Reading a nanobody interface on lactoylglutathione lyase

The starting design is a nanobody of 125 residues, modelled against lactoylglutathione lyase. All structures and outcomes here are computed predictions of the binding interface, and none is a measurement.

Target sequence: MKFCWTTVTVADMERSLAFYCGVLGLEAAKRYPAGPGVEIAFLGTGETKLELICRADEKDIRIGGHISVGFEVESLDETMRRLAAKGVAVHSGPFQPNEHIRFFFVLDPDGLKVQLVENIG

Starting design: DVQLVESGGGLVQPGGSLRLSCAASGRTFSRRSMGWFRQAPGKEREFVVAITPSGSTVDAVSLEGRFTISRDNAKNTVYLQINSLRPEDTAVYYCASSSYSGPNFDWGEDEMDYWGQGTLVTVSS

Structure prediction before any mutation:
């Protein structure tokens, strides 16, 4: 059994792709229509993916506050500077629970917490 | 319900040190994470430091270790030691509590269940 993807319903595919790919730098591995008024995209090149589903008839996306998705970055400081330059506010952090890890949170366009993590080794 | 009362604020000189206390009410103090936040004039409230029930600490990266948290479960009290005080440390300092216990947690203010009313620290110019 392998963990293959997390699915997030989004209000606007273009806005979400601008965030995850344009701002965060994820690669859109697949993008295709999945029926009338439904579009799917798979993001990332690792073992697991983020799946975005956009339904034309569903605009009121309510993301709970008790879930987040995490992405590892090479440098937290560089990531924070790049996101600030692109107008993405830090939601919370940065936090450091020990000498090996730092992280901060931002919100995606629908209010999902996205954790950006640096493993320092 | 948990009630939190901060004390120890006041006027201090630059380069000085100050120890804040937060007295907690309630029987579950030893099972809760405790944190310190601060709000400078005209700024949003920001995370300073937190301590888990097991005693692990989480620092705000931007504050670079000048702030040390500790807890005394026998006295239901959490402490904040502030060293090498600077004028920019002038703020209202708040004690907060959360039921979450893992260090890889969002320590943002929206995740805290209970708050004290704050204690003012003023660092003279």
């Amino acid at each position: 059994m392998k963990f293959c993807w997390t699915t997030v319903t989004v209000a606007d595919m273009e806005r979400s792709l601008a965030f995850y790919c344009g701002v965060l730098g994820l690669e859109a591995a697949k993008r295709y229509p999945a029926g009338p008024g439904v579009e799917i995209a798979f993001l990332g090149t690792g073992e697991t993916k983020l799946e975005l589903i956009c339904r034309a008839d569903e605009k009121d996306i309510r993301i709970g506050g008790h879930i987040s998705v995490g992405f590892e970055v090479e440098s937290l400081d560089e990531t924070m500077r790049r996101l600030a330059a692109k107008g993405v506010a830090v939601h919370s952090g940065p936090f450091q629970p020990n000498e090996h890890i730092r992280f901060f949170f931002v919100l995606d366009p629908d209010g999902l917490k996205v954790q950006l993590v640096e493993n320092i080794g | 319900d948990v009630q939190l009362v901060e004390s120890g604020g006041g006027l201090v000189q630059p380069g000085g040190s100050l120890r804040l206390s937060c007295a907690a009410s309630g029987r579950t103090f030893s099972r809760r994470s405790m944190g310190w936040f601060r709000q400078a004039p005209g700024k949003e409230r920001e995370f300073v430091v937190a301590i888990t029930p097991s005693g692990s600490t989480v620092d705000a990266v931007s504050l670079e270790g000048r702030f040390t948290i500790s807890r005394d479960n026998a006295k239901n009290t959490v402490y904040l030691q502030i060293n090498s005080l600077r004028p920019e440390d002038t703020a209202v300092y708040y004690c907060a509590s959360s039921s979450y216990s893992g260090p890889n947690f969002d320590w943002g203010e929206d995740e805290m269940d209970y708050w004290g009313q704050g204690t003012l620290v003023t660092v003279s110019s």

Residues are numbered sequentially along each chain, without an antibody numbering scheme. The nanobody sits on a target loop running from H91 to N98 and on the strands beside it. Its framework residue F47 rests against target F95, while V61 touches target P94, F95 and R102. Binder D59 and V61 form backbone hydrogen bonds with target Q96 and P94, respectively. CDR2 meets target P97, and CDR3 reaches across the loop to the strand residue K113.

Binder P103, in CDR3, lies against target P97. What does the substitution P103D do? Predicted affinity is lower, and the starting design stays. The variant has no reliable placement on the target, so its contacts cannot be read. Aspartate probably makes a poor partner for a nonpolar proline ring, and it also frees a backbone that proline had restrained.

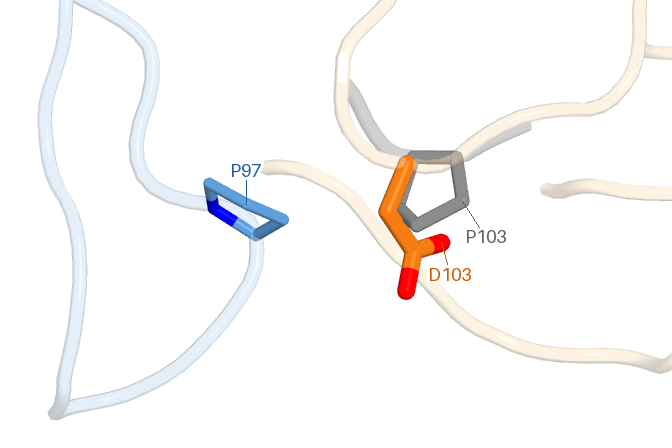
P103D beside target P97, with the old side chain in gray, the new one in orange and target residues in blue. Throughout, dashed lines are the polar contacts of just the one model drawn; the text counts only contacts that most of the models share.

Binder Y100, also in CDR3, makes no consistent contact with the target. How does Y100I fare? It is predicted to stabilize the complex, and this variant becomes the best design so far. Isoleucine makes no consistent contact either, so the interface does not explain the gain. An effect on the shape of CDR3 is one possibility.

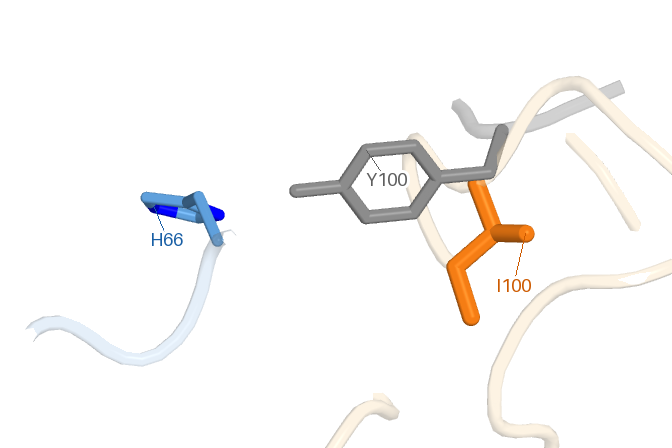
Y100I, shown with target H66.

Binder G108 only grazes target S92 and F95. What happens when G108L gives it a side chain? Predicted affinity is far lower, and glycine stays. The modelled binding position becomes uncertain. There may be no room for leucine so near the target loop, or CDR3 may need a backbone bend that glycine adopts more easily.

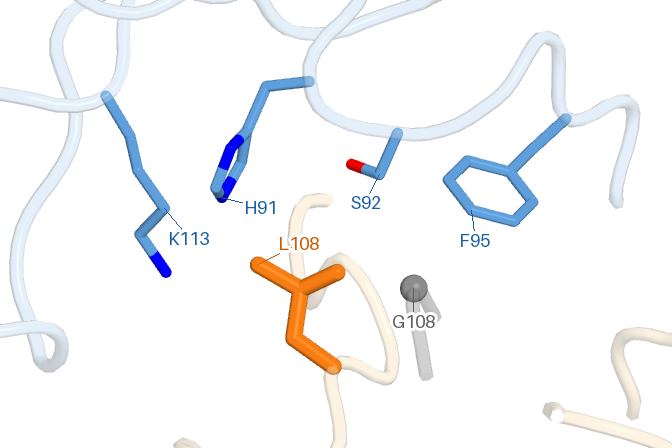
G108L with target H91, S92, F95 and K113.

Binder N104 leans on target F103 and hydrogen bonds through its backbone to target Q115. What follows from N104F? Predicted affinity is higher, and the substitution joins Y100I in the best design so far. Phenylalanine keeps both interactions and also reaches target P97 and I101. The likely reason is that its ring covers a hydrophobic patch that the small, polar asparagine only partly reaches. The hydrogen bond can survive because it belongs to the main chain.

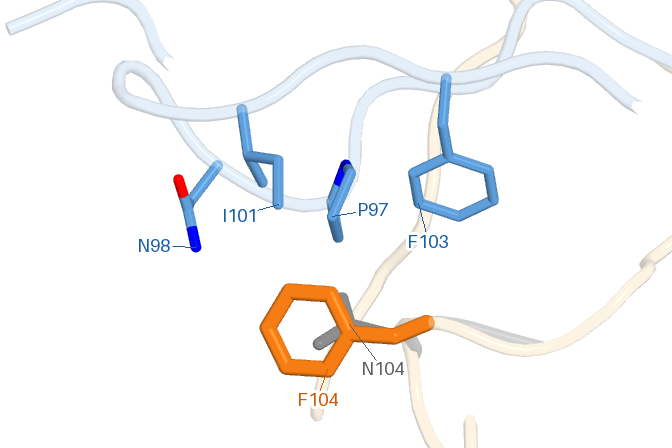
N104F among target P97, N98, I101 and F103.

Binder D106 hydrogen bonds to target S92, lies against target F105 and K113, and forms a salt bridge with that lysine. What about D106I? The substitution is predicted to destabilize the complex severely and is set aside. No dependable pose emerges. Isoleucine can offer neither a side-chain hydrogen bond nor a negative charge, which probably leaves the serine and lysine poorly satisfied.

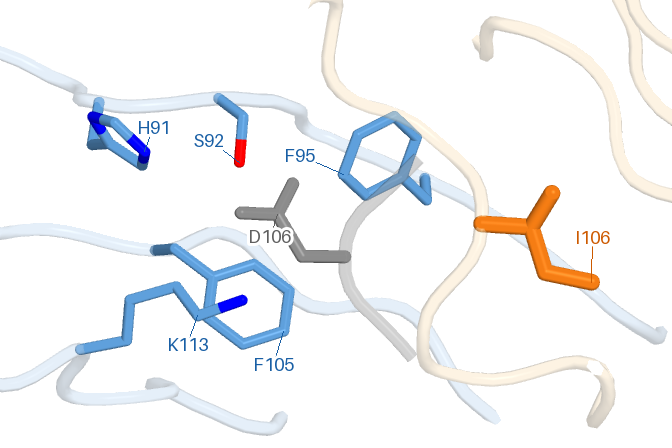
D106I, with the variant laid onto the earlier design's pose, near target H91, S92, F95, F105 and K113.

In CDR2, binder V58 sits against target F95 and P97. Where does V58L lead? Predicted affinity is lower, so valine remains. Leucine touches the same residues, but the interface shifts elsewhere: binder P103 gains contact with target P97, while binder F104 loses target F103. The longer side chain may nudge the nanobody enough to spoil the fit of that phenylalanine.

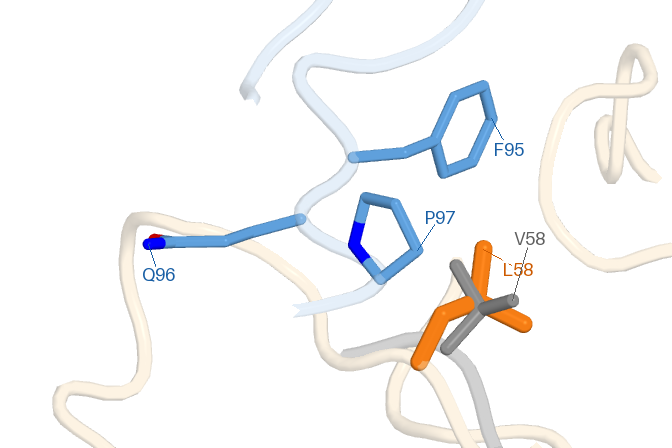
V58L next to target F95, Q96 and P97.

Binder D110, in CDR3, just brushes target H91. What does reversing its charge with D110K do? Predicted affinity is about the same, and the substitution is not kept. Lysine finds no lasting partner on the target. This position probably lies at the rim, where either charge can face the solvent.

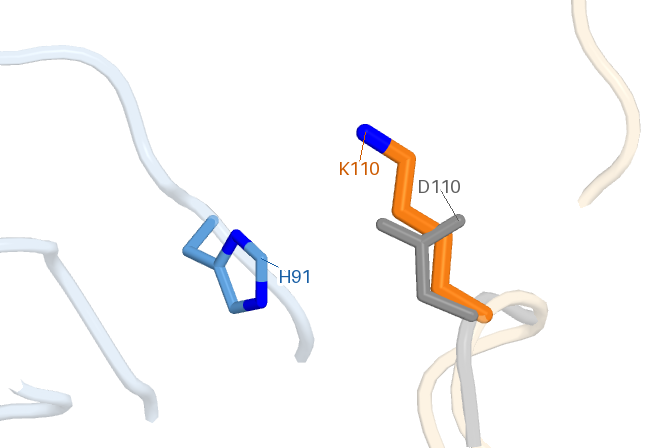
D110K near target H91.

Its neighbor, binder E111, forms a salt bridge with target K113. How does the shorter acid of E111D compare? The predicted stability of the complex is essentially unchanged, and glutamate stays. Aspartate makes the same salt bridge, perhaps because the long, flexible lysine can meet a carboxylate at either distance.

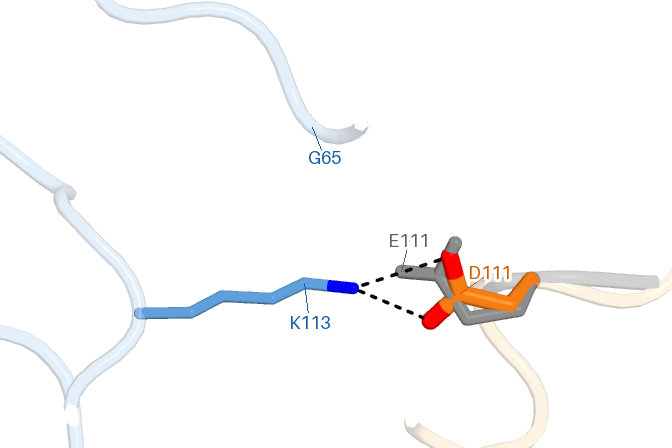
E111D with target G65 and K113.

Back at binder position 100, the isoleucine has no regular contact with the target. What comes of I100P? It is predicted to destabilize the complex, so isoleucine is retained. Proline also stays clear of the target, but binder D110 gains a hydrogen bond to target H91, and binder D106 no longer nestles against target K113. This suggests that position 100 acts indirectly, through the way CDR3 presents other residues.

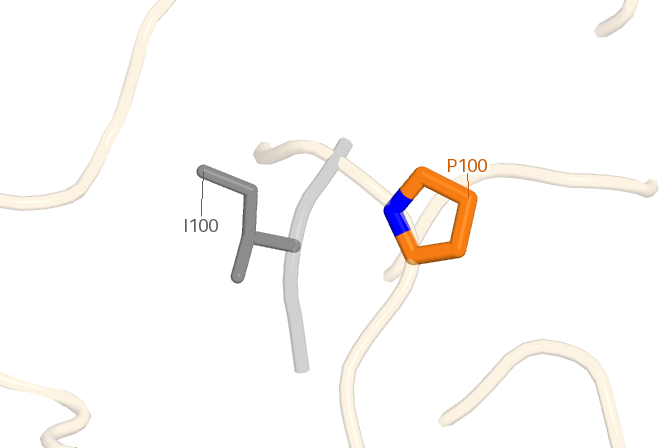
I100P, with the old binder laid onto the new pose and no target residue close enough to be drawn.

The binder's own F105 makes only glancing contact with target F95, F103 and F105. What happens when F105G removes its side chain? Predicted affinity is higher, and this variant, carrying Y100I, N104F and F105G, is now the best design so far. Glycine skims the same residues, so the contacts leave the gain unexplained. Its flexibility may help the neighboring binder residues F104 and D106 settle.

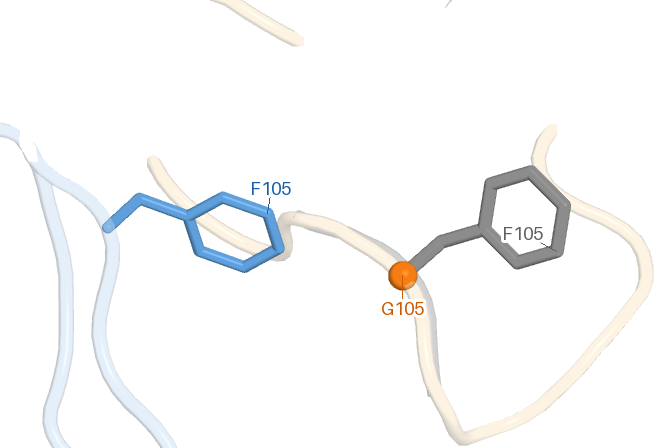
Binder F105G beside the target's F105.

In this design, binder D106 still touches target F105, hydrogen bonds to S92 and pairs with K113. How does D106Y fare? Predicted affinity falls sharply, and aspartate stays. The variant cannot be placed on the target with confidence. Tyrosine can hydrogen bond, but like isoleucine it is uncharged and bulkier than aspartate. Lost charge and crowding could each contribute, and these variants do not separate them.

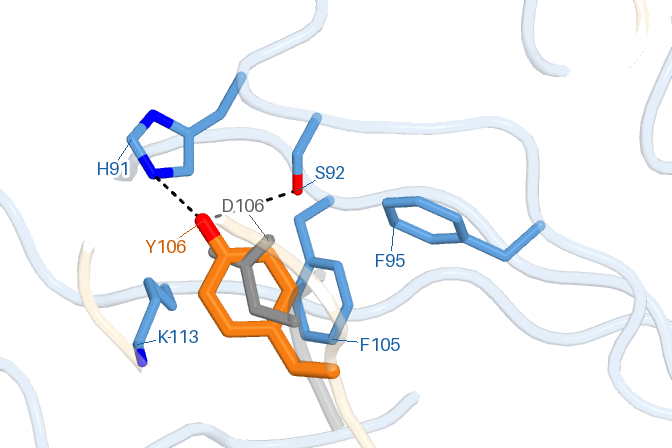
D106Y with target H91, S92, F95, F105 and K113.

Binder E111 still has its salt bridge to target K113. What does E111D do now that binder position 105 is glycine? Predicted affinity again hardly moves, and the best design so far is unchanged. The salt bridge persists, which supports the idea that either acid can serve here.

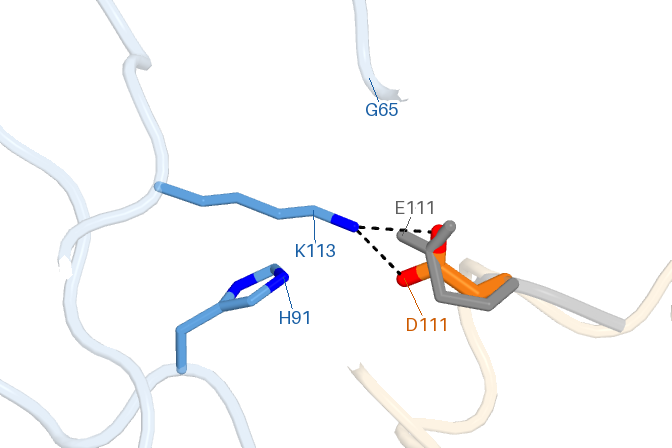
E111D near target G65, H91 and K113.

And if E111Y replaces that glutamate, partner of target K113, with an aromatic ring? The substitution is predicted to destabilize the complex and is dropped. Tyrosine rests against target G65 and K113 and hydrogen bonds to H91, but the salt bridge is gone. Taken with the aspartate variants, this suggests that the charge is worth more than the new contacts.

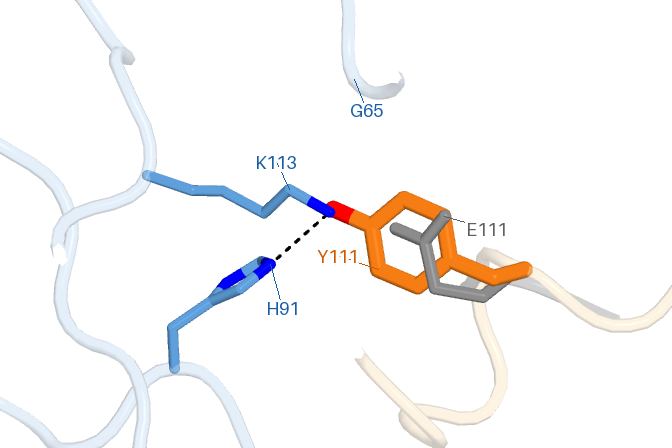
E111Y among target G65, H91 and K113.

Binder G108 remains in light contact with target S92 and F95. How does G108L behave with N104F and F105G in place? Predicted affinity is once more far lower, so glycine is kept. Again the pose is uncertain. Whether the cause is crowding or backbone shape, the changes nearby evidently do not relieve it.

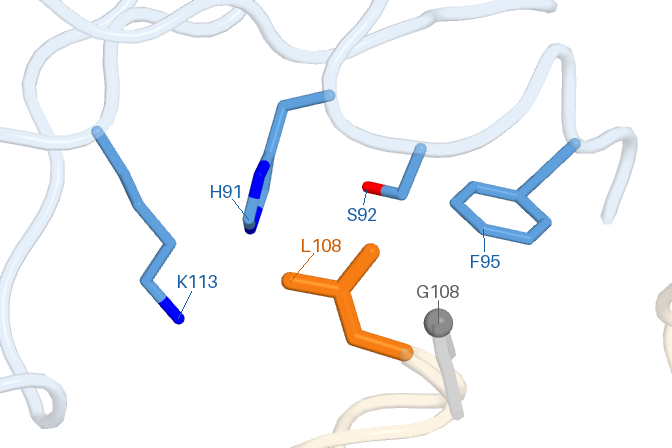
G108L, with the variant laid onto the earlier design's pose, near target H91, S92, F95 and K113.

Binder W107 lies against target F95. What does W107A do? It is predicted to destabilize the complex strongly, and tryptophan stays. Alanine still touches F95, but a methyl group presumably buries far less of that ring than an indole does. A contact can persist while losing much of its value.

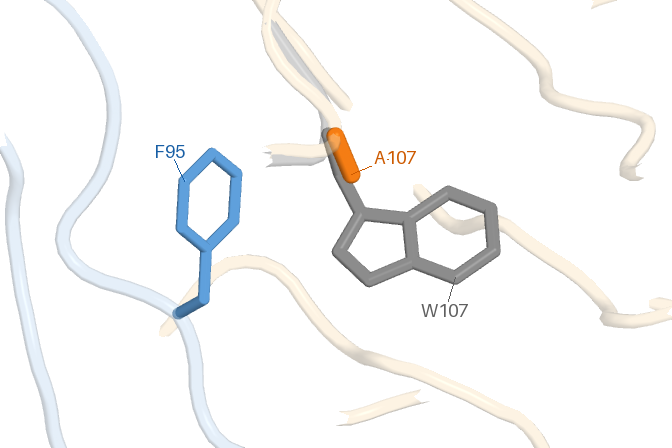
W107A against target F95.

The best design overall carries Y100I, N104F and F105G. Its predicted affinity is far higher than that of the starting design, and its interface is modelled with confidence.

Final design: DVQLVESGGGLVQPGGSLRLSCAASGRTFSRRSMGWFRQAPGKEREFVVAITPSGSTVDAVSLEGRFTISRDNAKNTVYLQINSLRPEDTAVYYCASSSISGPFGDWGEDEMDYWGQGTLVTVSS

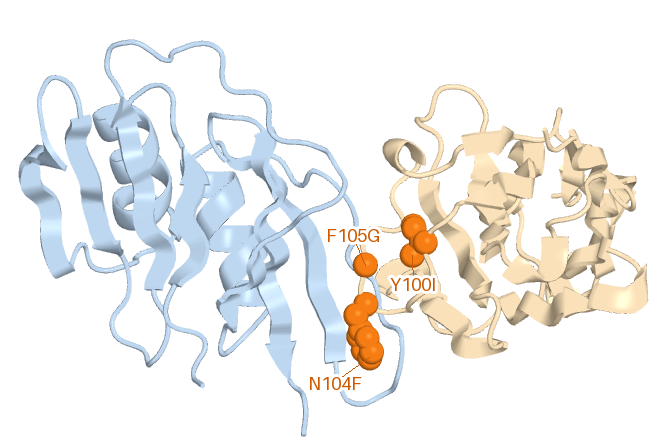
The whole final complex, with the target in pale blue, the binder in pale orange and the side chains that differ from the start as orange spheres.

So what does this target want from a binder? The predictions favor hydrophobic cover for its nonpolar surface: a large aromatic side chain at binder position 107 against target F95, phenylalanine at 104 over target P97, I101 and F103, and a compact valine at 58. Binder F47, D59 and V61 also hold the target loop, though no variant tests them. Around target K113 the predictions favor negative charge, with aspartate at binder position 106, where it also reaches target S92, and either acid at 111.

Within the binder's CDR3, they favor glycine at 105 and 108, proline at 103 and isoleucine at 100, while position 110 tolerates a reversed charge. They argue against added bulk at 58 or 108, an acid at 103, proline at 100, shrinking W107 to alanine, and trading either salt bridge to the target lysine for an uncharged side chain.